A phenylalanine, its flat and oily ring projecting from a helix, was the landmark of the site considered here. It belonged to the target, transaldolase, and the would-be partner was a 66-residue minibinder. All the structures and outcomes that follow were computed, and none was tested at the bench.

The target sequence: MADLSKVSSAAAFYISRVDVTIDKKLEQIGTPEALELRGMAAVAQAVLAYQLYQKMFSGPRWEHLERRGAKKQRLMWASTNVKNPAYPDTSYVESLIGPDTISTMPSQAFQAFMDHGVLSRTIDANVSEAQGIYDAIERLGIDWNAVGSQLEHEVLDSFTKSFDNVLQCLQKKAKSSEFISQ

The starting binder: SDRYDYVIHQKDGTEIEFAVIKNDDGEPEVYLDTENSGKLTDDSLDLAEDAAKAVAKGEEADVTRN

Predicted starting complex, target first:
């Protein structure tokens, strides 16, 4: 009764494309506060997504499913090449290192990280700062759900909904497998 | 739908898993576990680059030579 390993979902969060999109909105707002937030949105969201991920894949509910063979979803950071030359070329890989995460690296990002990247657990080093950045962006009137729709990729709210759906599916399959084995 | 999964067996006994997938522009991207994406050995880097080049040509690479 361990075949829950076939039920999974993937969560991919854009990184550089999020900053490109949000930096434009911040520049249109143009206040000193908005301009100081440029380059910070994508990493802040990813840090918060990792916090939500850890909460979702822990505790008795998850441990029960894991014993039945369920596999953790992996967090994937998409679009990690730095497009703005003002930002360090390894920042979108270096800032998002931690357990259960995958980086996607086009050639330029891969070569930069291999040449001068620093491997350190960074994904959860500054959570309160990430929360402050996320909240400040919302207070300026930037709608994260609209950004997610524009990019056709996950944002924090859609990740929560996808995760709840996966858990419900896994719970149904575990329950059905118990009855079938009679 | 052109995903190629690889494992490099480094001489120190570590295993480096990566995948190569073509993006929407047809260019290969390397997918690495961020904790295991520290500096690869020079030989392992050559294998990962060879895999990316092979995928760009629509082929599967042989990365078992480490």

Each candidate carried one edit to the parent sequence, meaning the best binder up to that point.

## Candidate 1: E49Y

We begin in the binder's second helix, where E49Y decreased predicted affinity. An acidic side chain became an aromatic one, but neither version could be placed reliably on the target, so there were no contacts to explain the difference. The starting binder remained the parent sequence.

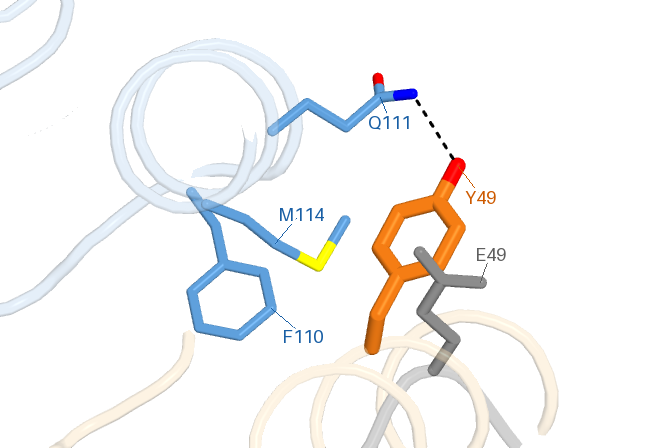
E49Y, with the old side chain in gray, the new one in orange, and target residues F110, Q111 and M114 in blue. In every panel, a dashed line is a polar contact in that particular model; some don't hold up in repeat predictions, and the text doesn't count them.

## Candidate 2: S37F

With S37F, in the first helix, predicted affinity increased sharply. The binder, previously without a dependable position, now settled with its new ring among the target's V93, I97, M105, F113, M114 and L119. Serine is small and polar and has little to offer such a hydrophobic pocket, whereas phenylalanine probably filled it and anchored the complex. This became the parent sequence.

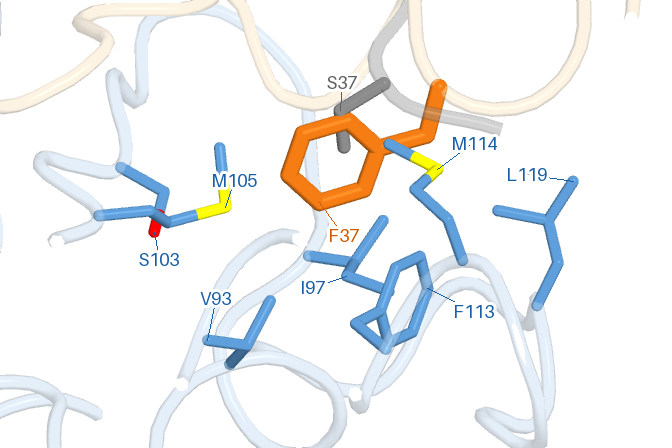
S37F among target residues V93, I97, M105, F113, M114 and L119.

## Candidate 3: F37Y

F37Y underperformed the parent sequence in silico and was dropped. Tyrosine kept most of phenylalanine's neighbours but lost the target's M114. It differs only by a hydroxyl, and burying that polar group among greasy side chains may have been costly.

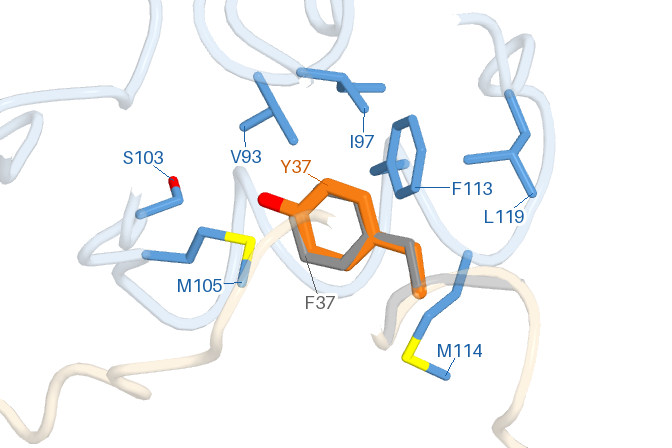
F37Y with target residues V93, I97, M105, F113, M114 and L119.

## Candidate 4: E29M

In the binder's third strand, E29M left predicted affinity about level, and glutamate stayed. Either side chain rested against the target's M105 and P106, although the binder's L32 lost touch with M105. Extra hydrophobicity apparently bought little here.

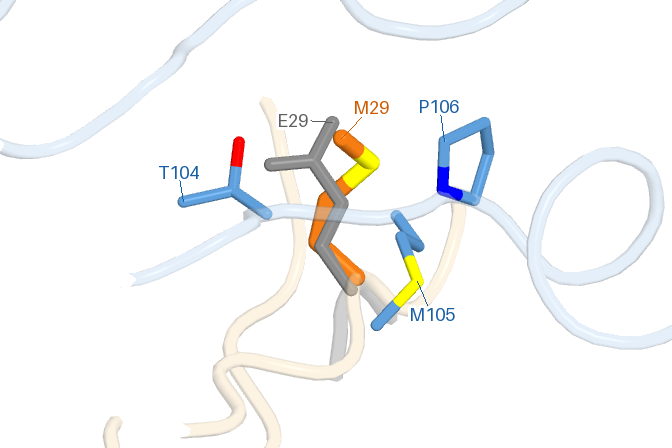
E29M beside target residues T104, M105 and P106.

## Candidate 5: F37V

Predicted affinity decreased steeply with F37V, which was discarded. Valine still reached the target's F113 and M114, but no longer V93, I97, M105 or L119. The short side chain presumably left much of the pocket empty, and a new contact between the binder's E35 and the target's G98 did not compensate.

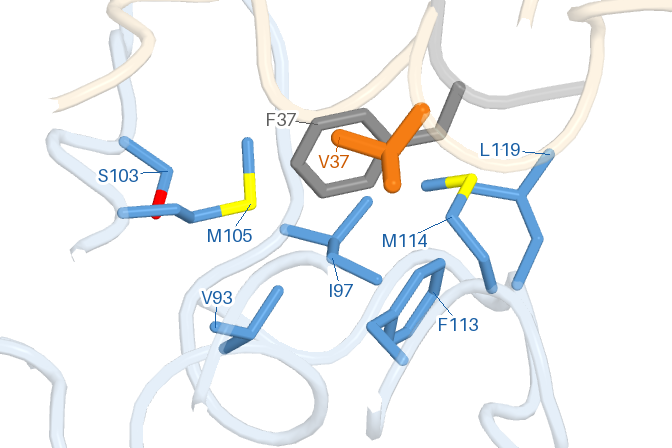
F37V amid target residues V93, I97, M105, F113, M114 and L119.

## Candidate 6: D33E

The third-strand edit D33E roughly matched the parent sequence in silico and was not kept. Aspartate formed a salt bridge with the target's R74, and the longer glutamate preserved it while also lying against the arginine. The charge seemed to matter more than the reach.

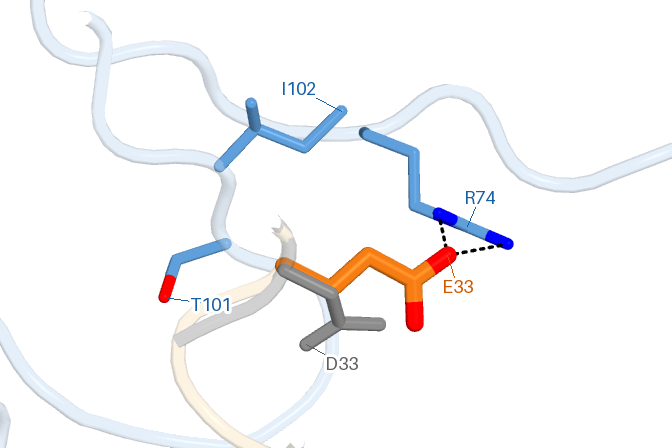
D33E near target residues R74, T101 and I102.

## Candidate 7: F37W

Enlarging the ring with F37W decreased predicted affinity, so phenylalanine remained. Tryptophan picked up the target's F110 but gave up I97 and M114. Its bulk probably forced it to sit differently in a pocket better shaped for the smaller ring.

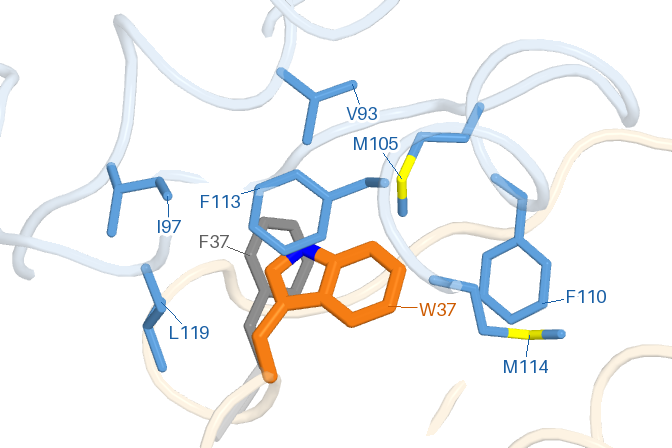
F37W with target residues V93, I97, M105, F110, F113, M114 and L119.

## Candidate 8: A48W

A48W, in the second helix, underperformed in silico and was set aside. Alanine had touched the target's F110. Tryptophan touched S107 as well, the binder shifted, and its L40 also met F110. Added contact thus brought no benefit, perhaps because making room for the large ring disturbed the overall fit.

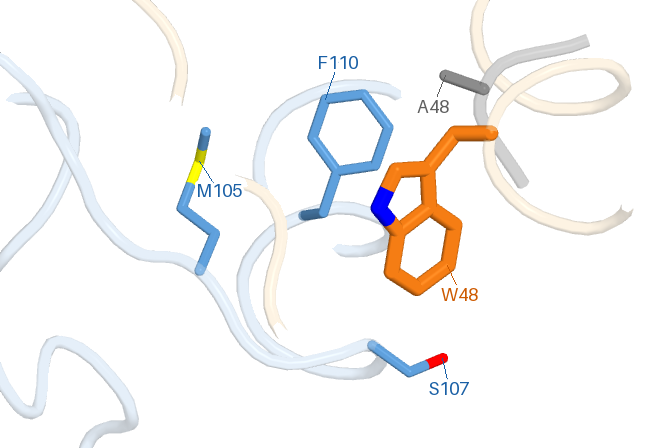
A48W facing target residues M105, S107 and F110.

## Candidate 9: F37P

A large decrease in predicted affinity followed F37P, and the parent sequence stood. Where phenylalanine had occupied the hydrophobic pocket, the proline variant had no trustworthy placement at all. Proline removes the aromatic ring and tends to disrupt helices, and either effect could have contributed.

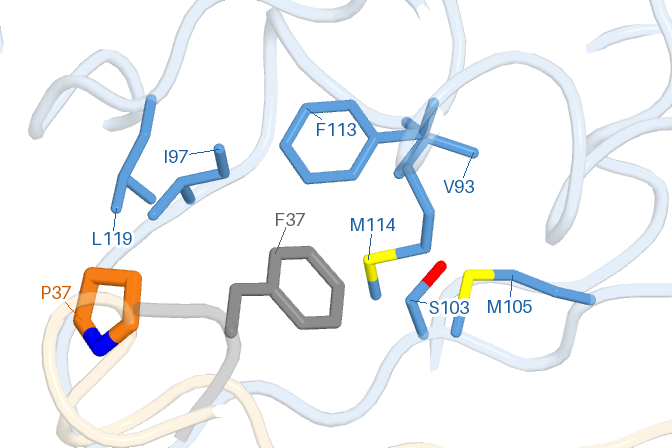
F37P, overlaid on the parent sequence's pose, with target residues V93, I97, M105, F113, M114 and L119.

## Candidate 10: T34N

T34N, in the first helix, underperformed by a wide margin in silico and was rejected. Threonine had nestled against the target's I97, I102 and S103 and hydrogen-bonded to T101 and the backbone of G98. Its own backbone also paired with that of T101. With asparagine, the binder's position became uncertain. Both residues are polar, so this spot likely depended on threonine's particular arrangement of hydroxyl and methyl groups.

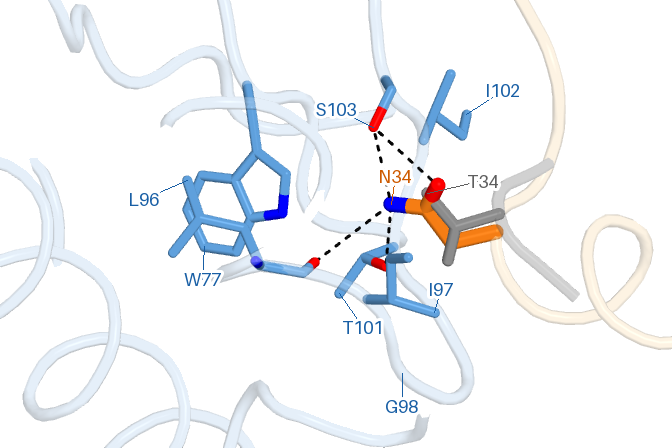
T34N surrounded by target residues I97, G98, T101, I102 and S103.

## Candidate 11: L32V

Shortening a third-strand side chain with L32V decreased predicted affinity, and leucine was retained. Both residues made a backbone hydrogen bond with the target's S103 and touched its M105. The binder's D25 even gained a salt bridge to the target's R17. These contacts did not explain the loss.

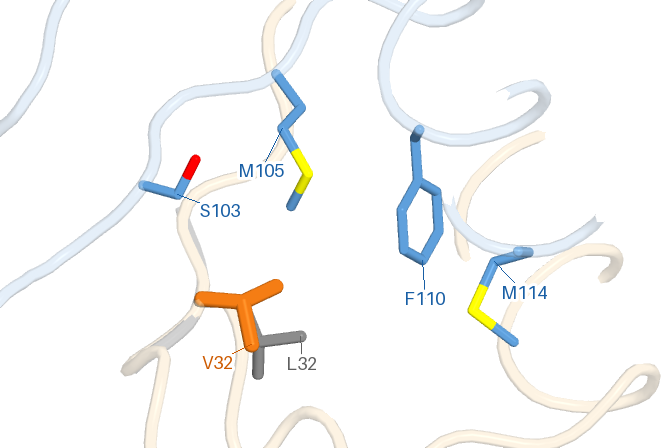
L32V alongside target residues S103, M105, F110 and M114.

## Candidate 12: E49L

E49L outperformed the parent sequence in silico and was carried forward. Glutamate had hydrogen-bonded to the target's Q111, while leucine lay against S107, F110 and Q111. The binder also moved, bringing its L32 and L40 against F110. Gathering nonpolar side chains around that ring plausibly outweighed the lost hydrogen bond. Tyrosine had not helped at this position, but it has a different shape and was tried in a binder lacking F37.

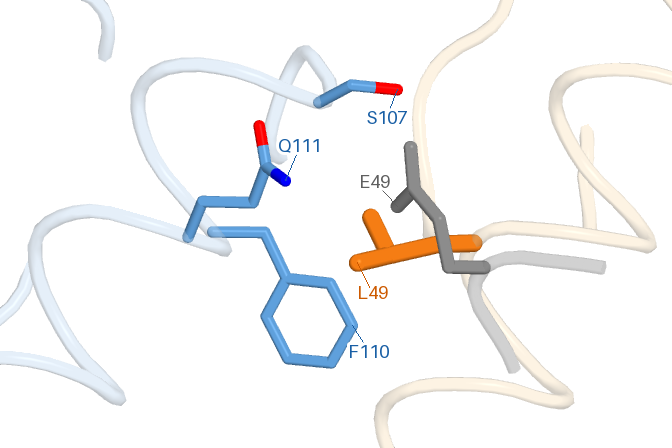
E49L opposite target residues S107, F110 and Q111.

## Candidate 13: L45M

Predicted affinity hardly moved with L45M, a second-helix edit that was not adopted. Leucine had contacted the target's F110 and M114, and methionine kept only M114. As the binder shifted, its V30 and L32 left F110, its T34 lost a packing contact with the target's T101, and its E27 met the target's P106. Why those losses cost so little was unclear.

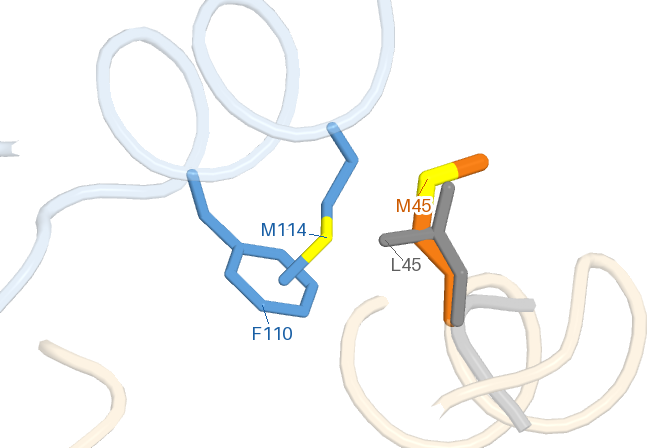
L45M next to target residues F110 and M114.

## Candidate 14: E29K

The charge reversal E29K performed about on a par with the parent sequence in silico, so glutamate stayed. Lysine kept the same target neighbours, M105 and P106. Elsewhere, the binder's E27 gained contact with P106, while its L32 and T34 lost packing against the target's M105 and T101, respectively. Together with the methionine result, this suggested a position largely indifferent to charge.

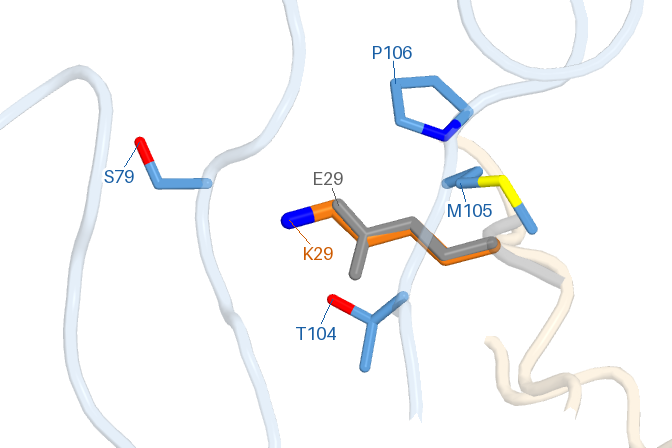
E29K near target residues S79, T104, M105 and P106.

## Candidate 15: L45I

L45I increased predicted affinity and was kept. Isoleucine touched the target's F110 and M114 just as leucine had, while the binder's L32 lost contact with F110. Branching closer to the backbone may have suited this surface better, though the contacts alone did not account for the gain.

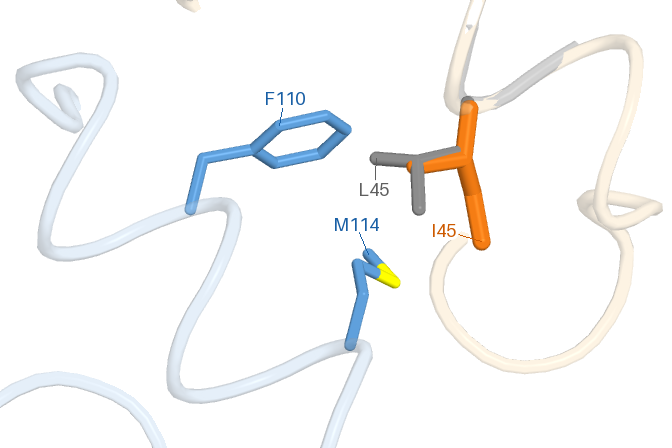
L45I against target residues F110 and M114.

## What the target wanted

The best design combined S37F, E49L and L45I. It far outperformed the starting binder in silico, and its interface was predicted with confidence.

Its sequence: SDRYDYVIHQKDGTEIEFAVIKNDDGEPEVYLDTENFGKLTDDSIDLALDAAKAVAKGEEADVTRN

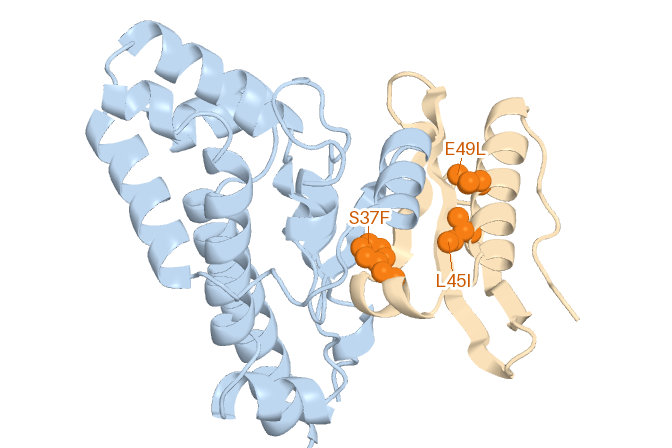
The whole final complex, with the target in pale blue, the binder in pale orange, and side chains that differ from the start as orange spheres.

Above all, the predictions favored phenylalanine at binder position 37, in the pocket lined by the target's V93, I97, M105, F113 and M114. Tyrosine and tryptophan fared worse there, and serine, valine and proline far worse. They also strongly favored threonine over asparagine at binder position 34, hydrogen-bonded to the target's G98 and T101.

Along the binder's third strand, V30 and L32 paired backbones with the target's M105 and S103. Leucine was preferred to valine at position 32, either acidic residue served at 33 opposite the target's R74, and 29 tolerated glutamate, methionine or lysine.

That returns us to our landmark, the target's F110. Around it, the predictions favored aliphatic side chains from the binder's second helix: isoleucine at 45, leucine at 49, and a small alanine at 48, where the bulk of tryptophan was best avoided.